The target is a DUF1376 domain-containing protein from Gammaproteobacteria.

Target sequence: MSSVSPDALHPLPEPLTPTDCDLSTFAFMPLDVQRLLTSETWVLGSGDERAAAMTLWLASWHQVPAASVPDNDRMLAHLSQCARWDKVKAHVLRGWVKCSDGRLYHPVVAEKALESWVEKLLNAISGATGNARRWGVEVVAADRKLTQ

Starting antibody Fv, numbered sequentially along each chain: VH: EVQLQQSGPELVQPGASVKISCKTSGYTNEYYYMHWVKQSHGKSLEWIGGIRSDNGGTSYKQSFKDKATLTVDKSSSTAYMELNSLTSEDSAVYYCATNAYVYWGQGTLVTVSA VL: DILLTQSPAILSVSPGERVSFSCRASQSIGFALHWFQQRINGSPRLLIEYATISASGIPSRFSGSGSGTDFTLTINSVESEDIADYYCQQKNSLLATFGSGTKLEIK

A model of the two together, with the target as the first chain:
């Protein structure tokens, strides 16, 4: 018998990118220039904090899932390439979200990763759509995938 | 448990200044960024500026640059906002908030009356 | 500046009903849209961050959706304690801006 409990509290959020979100073939990470330059991380960061933050964003781009990093201090120090990780990590890790898979996700990087991943999927579907049109078959639009 | 305790309400005359305090307790991070937010009666919330607790670095909304001054006292874990040259348009509730707006103070009512 | 337009200004519903709050951004902000609740004489309370991520301790009846310019906060079964003003916020930059708010009333 399932209990009718009061409104259950939300657990840790679901991962911000799909489990198979692999952008290892995407050499360029999109970056919103004004968004970065006016961000808390950049405006309020020291040179070392800015460098470590940027390095961690870039490292996360080619993680699987994209936009994620391990929630492990030694791994974070390694990925940031910062000799003094202990001095910068409080500032650098602002805005990273721990998700139910135990990994940290950066929501802004995740947004760009999802855009690139959707583009990757649409290219695969466009190839199938081209074949379907040639054979007179209508393929359901990929728009439904964009909302997932 | 993290708590932000703000100073009490202020009733002031036009042209005066006030200094609002926001004392942080229970916060385990050595670093936090304190936001300050204005809410006029019956109106929405407006970001004023923010300050880093560890080095005092600040950023302000352009319209508040000449109105507000943000400071911190690390030894007492207290952030301050000073509002100068007060007018009736400065009458509002002022909030401090930290940890990406997860924790909020109770608000400080400032009333500017002739 | 990024403008956030909330509609409607007032929502009146009965307990147990599903209600949705709308927030529209003047330009795309991706997922950088956050929702707050403010009860009468209370401080704002973070409900949803980054459009869809529930804040810690928030009842599961609250959910967020949308991206880009159109965002929705939903309460799937309204309770009397949900009487409040609801605000959307963008934090695409240090210059955070808030919407004008939607007041929820219970009939």
């Amino acid at each position: 018998m399932s209990s009718v409990s009061p409104d259950a509290l939300h657990p840790l959020p679901e991962p911000l990118t799909p489990t198979d979100c692999d952008l290892s073939t995407f050499a360029f990470m999109p970056l919103d220039v004004q968004r970065l330059l006016t961000s808390e991380t950049w405006v309020l960061g020291s040179g070392d904090e800015r460098a470590a933050a940027m390095t961690l964003w870039l490292a996360s781009w080619h993680q699987v899932p994209a936009a994620s990093v391990p929630d492990n201090d030694r791994m974070l120090a390694h990925l940031s390439q910062c000799a003094r990780w202990d001095k910068v990590k409080a500032h650098v890790l602002r805005g990273w979200v721990k998700c139910s898979d135990g990994r940290l996700y950066h929501p802004v990087v995740a947004e760009k990763a999802l855009e690139s991943w959707v583009e990757k999927l649409l290219n695969a579907i466009s190839g199938a759509t081209g074949n379907a049109r040639r054979w007179g078959v209508e393929v359901v639009a990929a728009d439904r995938k964009l909302t997932q | 448990e993290v708590q932000l305790q703000q100073s009490g309400p202020e009733l002031v005359q036009p042209g005066a200044s006030v200094k609002i305090s926001c004392k942080t307790s229970g916060y385990t991070n050595e670093y936090y960024y304190m936001h300050w937010v204005k809410q006029s009666h019956g109106k929405s919330l407006e970001w004023i500026g923010g300050i880093r607790s560890d080095n005092g670095g600040t950023s302000y909304k352009q319209s508040f640059k000449d109105k507000a001054t943000l400071t911190v006292d690390k030894s007492s874990s207290t952030a301050y906002m000073e509002l100068n040259s007060l007018t009736s348009e400065d009458s509002a509730v002022y909030y401090c908030a930290t940890n990406a707006y997860v924790y909020w103070g109770q608000g400080t009512l400032v009333t500017v009356s002739a | 500046d990024i403008l956030l337009t909330q509609s409607p200004a007032i929502l009146s519903v009965s307990p147990g009903e599903r209600v949705s709050f709308s927030c529209r951004a003047s330009q795309s902000i991706g997922f950088a849209l956050h929702w707050f609740q403010q009860r009468i004489n209370g401080s704002p309370r973070l409900l949803i961050e980054y459009a869809t991520i529930s804040a810690s301790g928030i009842p599961s009846r609250f959910s967020g959706s949308g991206s880009g310019t159109d965002f929705t906060l939903t309460i799937n079964s309204v309770e009397s304690e949900d009487i409040a003003d609801y605000y959307c916020q963008q934090k695409n930059s240090l210059l955070a801006t808030f919407g004008s708010g939607t007041k929820l009333e219970i009939k």

All structures and binding effects described here are predicted by computation, and none has been measured in a laboratory.

Heavy R52->L makes the antibody far less likely to bind, by the model. In the starting design, which serves as the template, this CDR-H2 arginine forms a salt bridge with target E49 and hydrogen-bonds to the backbone of target L44. A leucine side chain can do neither, and the variant has no reliable placement on the target. Losing the positive charge may also leave heavy D54 facing target E49 with nothing to offset their repulsion. R52 stays.

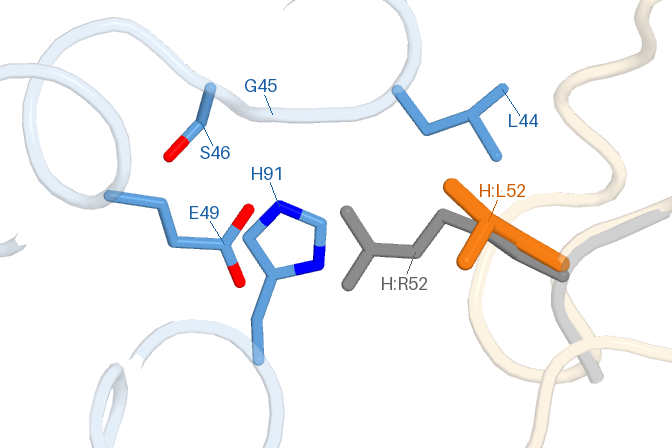
Heavy R52->L laid onto the template's pose near target L44, E49 and H91, with the old side chain in gray, the new one in orange and target residues in blue. Each close-up shows one of several predicted models, with close polar atoms joined by dashes; only those that persist from model to model count as bonds in the text.

With light L94->I, predicted affinity increases. Both residues at this CDR-L3 position make a backbone-to-backbone hydrogen bond with target T38 and rest against target E40 and V43. Isoleucine also reaches target L44, and neighbouring light S93 now touches target T38. Branching closer to the backbone appears to fit this helical surface more snugly. The variant becomes the template.

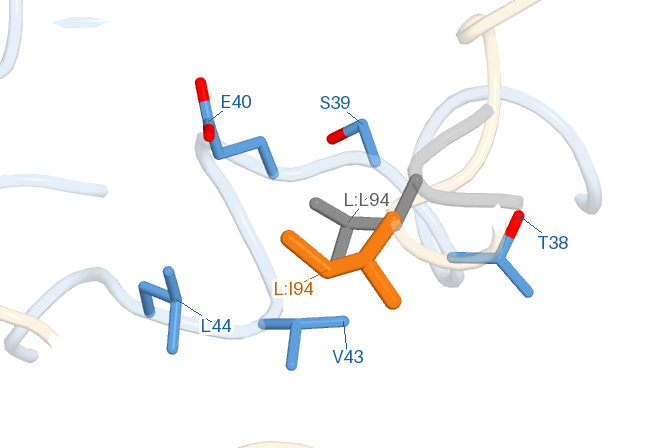
Light L94->I beside target T38, E40, V43 and L44.

Light N92->Y is predicted to be advantageous. The CDR-L3 asparagine lies against target R35 and hydrogen-bonds to it. Tyrosine gives up that bond but keeps the packing, and its hydroxyl reaches target D32. An aromatic ring is a good partner for the long, flat-ended arginine side chain, which may account for the gain. Elsewhere, light I94 picks up packing with target T38, while heavy Y33 loses contact with target H91. Y92 is carried forward.

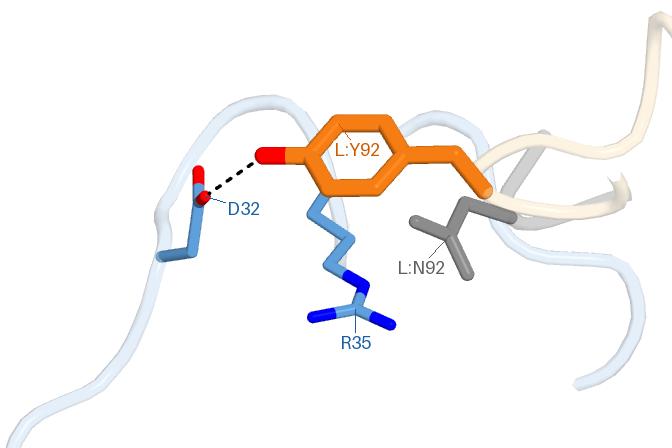
Light N92->Y with target D32 and R35.

Predicted affinity is much lower with light G30->D. The CDR-L1 glycine only grazes target E111. Aspartate forms salt bridges with target R35 and K112, but it also sits near the acidic D32 and presses against E111. The pose shifts, and light I94 loses its packing with target T38. In this patch of mixed charge, repulsion and crowding seem to outweigh the new salt bridges, so glycine is retained.

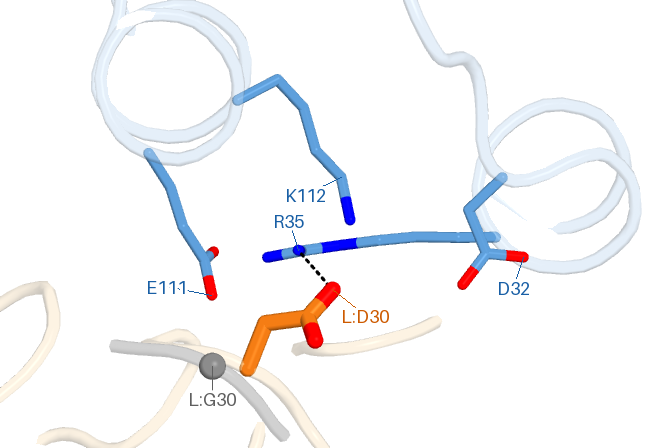
Light G30->D among target D32, R35, E111 and K112.

Heavy Y31->K scores below the template. The CDR-H1 tyrosine covers target A90, H91 and R94 and hydrogen-bonds to H91. Lysine keeps only the A90 contact and finds a hydrogen bond to the backbone of target K87. The lost ring contacts may matter, as may bringing a positive charge toward a stretch that already carries K87 and R94. The mutation is dropped.

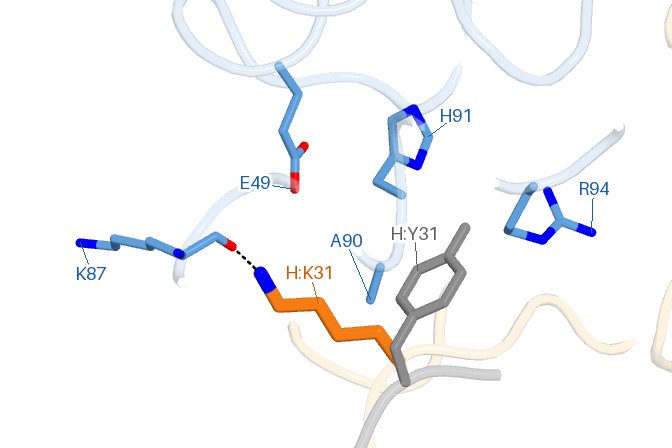
Heavy Y31->K near target K87, A90, H91 and R94.

The combination of heavy R52->Y/G57->S/A100->E and light I94->T is predicted to be severely damaging. The model cannot settle on a bound arrangement, so there are no new contacts to interpret. Heavy G57 and A100 have little or no contact in the template. Heavy R52, however, supplies the salt bridge to target E49, and light I94 supplies hydrophobic contact with target V43 and L44, for which threonine is smaller and more polar. The loss of R52 is a likely cause, given the leucine result, but the four mutations cannot be separated. None is kept.

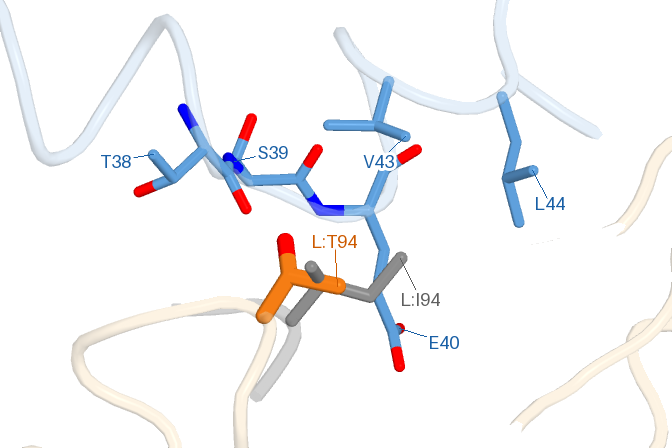
Light I94->T laid onto the template's pose beside target T38, E40, V43 and L44.

After heavy Y33->T, the antibody is more likely to bind, by the model. The CDR-H1 tyrosine spreads over target E40, L44 and R94. Threonine touches only E40, but it hydrogen-bonds to it, suggesting that a short, well-placed hydroxyl is worth more here than a broad ring. Light framework S60 also gains a backbone hydrogen bond with target A8, while light I94 loses its packing with target T38. T33 enters the template.

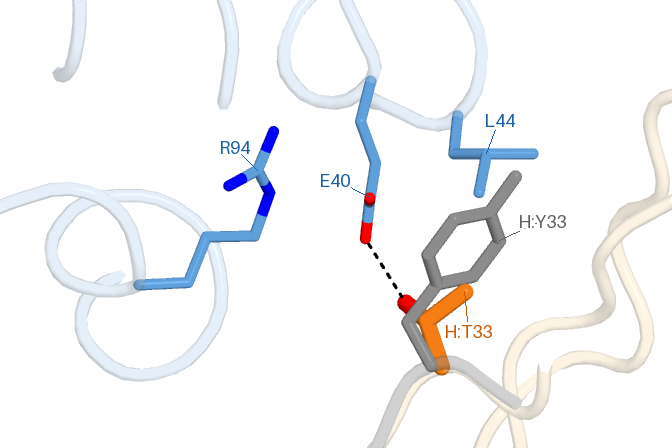
Heavy Y33->T with target E40, L44 and R94.

Predicted affinity decreases when heavy G57->R is combined with light Y50->K/Y92->T/S93->A. Heavy R57 lies against target L44 but comes close to the like-charged target R50. Light K50 still contacts target V97 and P107, light T92 still contacts R35 but loses the hydrogen bond to D32, and light A93 remains against T38. The pose shifts, separating light I53 from target L16 and light S60 from target A8, and moving heavy D54 away from target E49. Removing two aromatic rings from the interface is a plausible cost, although no single mutation can be blamed. The template is unchanged.

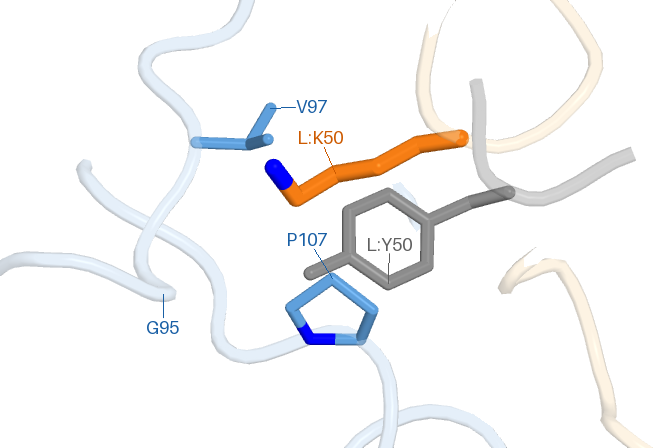
Light Y50->K beside target G95, V97 and P107.

Heavy T28->G/G57->R/N99->S with light T52->F scores above the template. Heavy positions 28 and 99 make no consistent contact before or after. Heavy R57 again lies on target L44 near R50, and this time it also hydrogen-bonds to the backbone of target V43. In CDR-L2, light F52 reaches target L16, adding a hydrophobic contact that threonine lacks. The pose shifts, at the cost of the hydrogen bonds from light S60 to target A8 and from light Y92 to target D32. The new contacts at heavy 57 and light 52 could explain the gain, but neither is isolated, and R57 also appears in the preceding, lower-scoring variant. All four mutations are adopted.

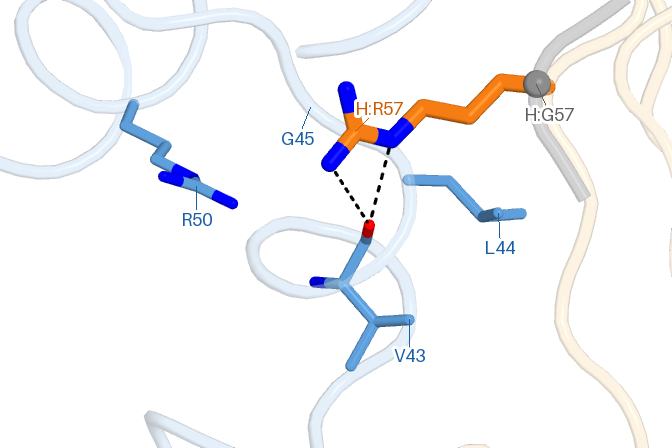
Heavy G57->R with target V43, L44, G45 and R50.

Heavy T33->K is predicted to be strongly damaging. Lysine replaces the threonine's hydrogen bond to target E40 with a salt bridge and extends over target L44 and R94, which puts its charge next to that of R94. The pose shifts and heavy R57 loses its bond to the target V43 backbone. Hydrogen bonds gained from light S54 to target H10 and from light Y92 to target D32 do not make up for it. Since tyrosine also scores below threonine here, the site seems to prefer a short side chain, with positive charge a probable further penalty. T33 remains.

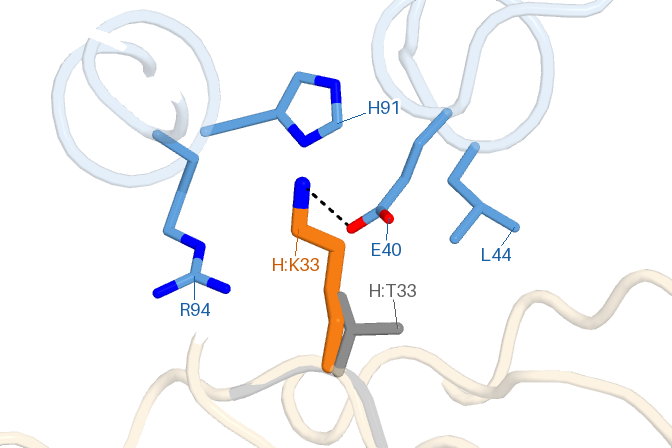
Heavy T33->K among target E40, L44, H91 and R94.

For light I29->L/G30->Q/Y50->H/F52->I, predicted affinity is lower. Light position 29 is at the margin of the interface with either residue. Light Q30 hydrogen-bonds to target R35 and leans on E111, and light H50 keeps the tyrosine's contact with target P107. Light I52, though, no longer holds the contact that phenylalanine makes with target L16. That loss may contribute, as may a side chain at position 30, where aspartate is also unfavourable. The set is discarded without its effects being separated.

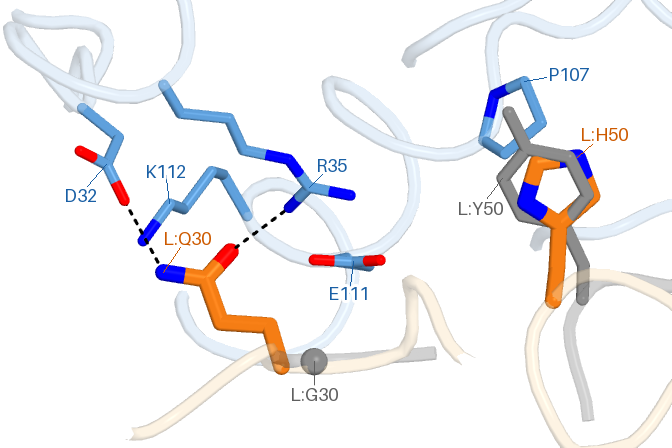
Light G30->Q/Y50->H near target D32, R35, P107, E111 and K112.

Heavy Y31->S/A100->D together with light F31->W/S93->T gives higher predicted affinity. In CDR-L1, light W31 preserves the phenylalanine's contacts with target E111 and L114, including a backbone hydrogen bond to E111, and its larger ring also covers target L16, P107 and A110. In CDR-H3, where alanine has no lasting contact, heavy D100 forms a salt bridge with target R94 despite the nearby target E40. Light T93 stays against target T38.

Heavy S31 gives up the tyrosine's contacts with target H91 and only brushes A90, so that ring is dispensable in this setting. Heavy R52 now hydrogen-bonds to target H91, and light I53 gains contact with target V97. The wider hydrophobic patch and the salt bridge are the most likely sources of improvement, though neither is tested alone. All four mutations join the template.

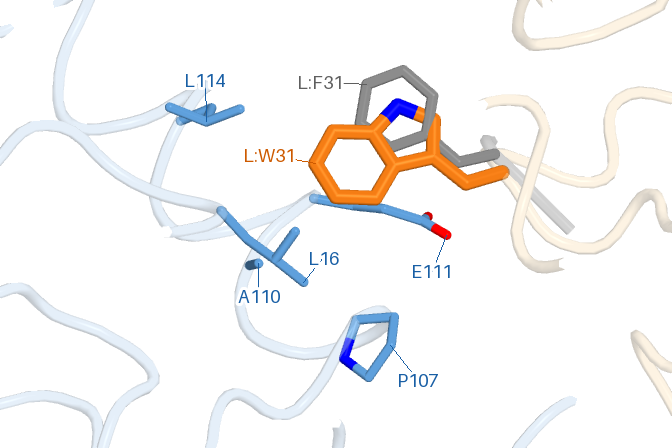
Light F31->W against target L16, P107, A110, E111 and L114.

Light I94->M is predicted to be tolerated, scoring about level with the template. Methionine keeps the backbone hydrogen bond to target T38 and the same contacts with target E40, V43 and L44. Branching is therefore not required, and what it shares with isoleucine is hydrophobic contact extending to L44, which the original leucine lacks. Isoleucine is left in place.

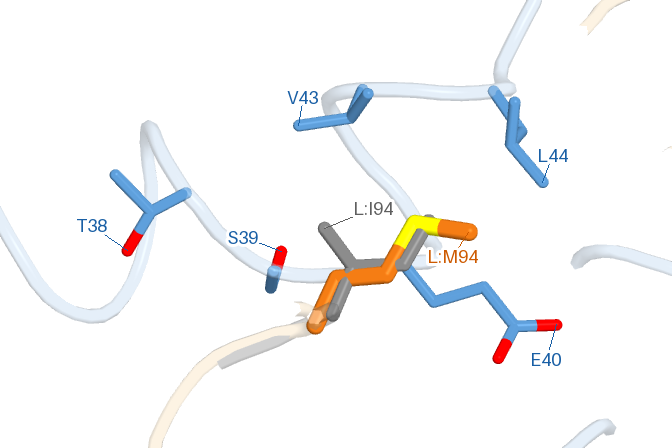
Light I94->M beside target T38, E40, V43 and L44.

Heavy R57->W leaves predicted affinity essentially unchanged. In the current template, the arginine rests on target L44 and hydrogen-bonds to the backbone of G45, with target R50 close by. Tryptophan loses that bond but avoids the like charge and lies across target L44, G45 and S46. Heavy R52 also loses its hydrogen bond to target H91. The gains and losses appear to cancel, and R57 is kept.

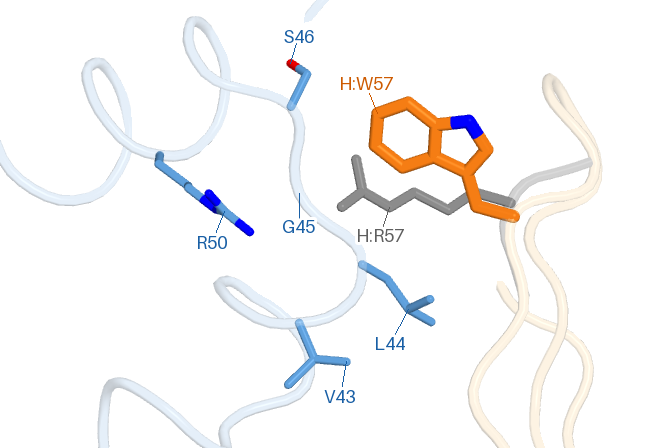
Heavy R57->W with target V43, L44, G45, S46 and R50.

The best design carries heavy T28->G/Y31->S/Y33->T/G57->R/N99->S/A100->D and light F31->W/T52->F/N92->Y/S93->T/L94->I. It has a confidently modelled interface and is far more likely to bind than the starting antibody, by the model.

Final sequence: VH: EVQLQQSGPELVQPGASVKISCKTSGYGNESYTMHWVKQSHGKSLEWIGGIRSDNGRTSYKQSFKDKATLTVDKSSSTAYMELNSLTSEDSAVYYCATSDYVYWGQGTLVTVSA VL: DILLTQSPAILSVSPGERVSFSCRASQSIGWALHWFQQRINGSPRLLIEYAFISASGIPSRFSGSGSGTDFTLTINSVESEDIADYYCQQKYTILATFGSGTKLEIK

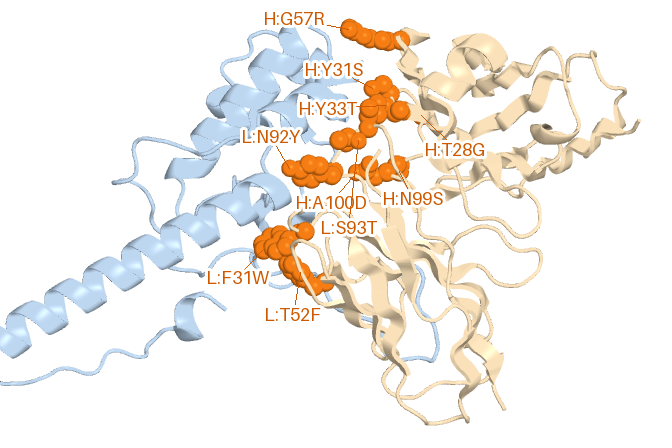
The final complex, with the target in pale blue, the antibody in pale orange and side chains that differ from the start as orange spheres.

The predictions favor a binder that combines specific polar contacts from the heavy chain with broad packing from the light chain. Heavy 52 should be arginine, pairing with target E49 and the L44 backbone, since both variants that replace it lose a defined pose. Target E40 is best met by a short hydrogen-bonding residue at heavy 33, alongside heavy H35. Heavy D100 complements target R94, though its support comes from a combined variant, and heavy 57 accepts either arginine or tryptophan over target L44.

On the light chain, the model favors isoleucine or methionine at 94 against target V43 and L44, and tyrosine at 92 against target R35. With less direct evidence, it favors W31, Y50, F52 and I53 over the hydrophobic surface formed by target P13, L16, V97, P107, A110 and L114. The predictions argue against lysine at heavy 31 or 33, near target R94, and against replacing light G30, especially with an acid beside target D32 and E111. Where the target's acidic and basic residues sit close together, a new salt bridge does not by itself mean higher predicted affinity.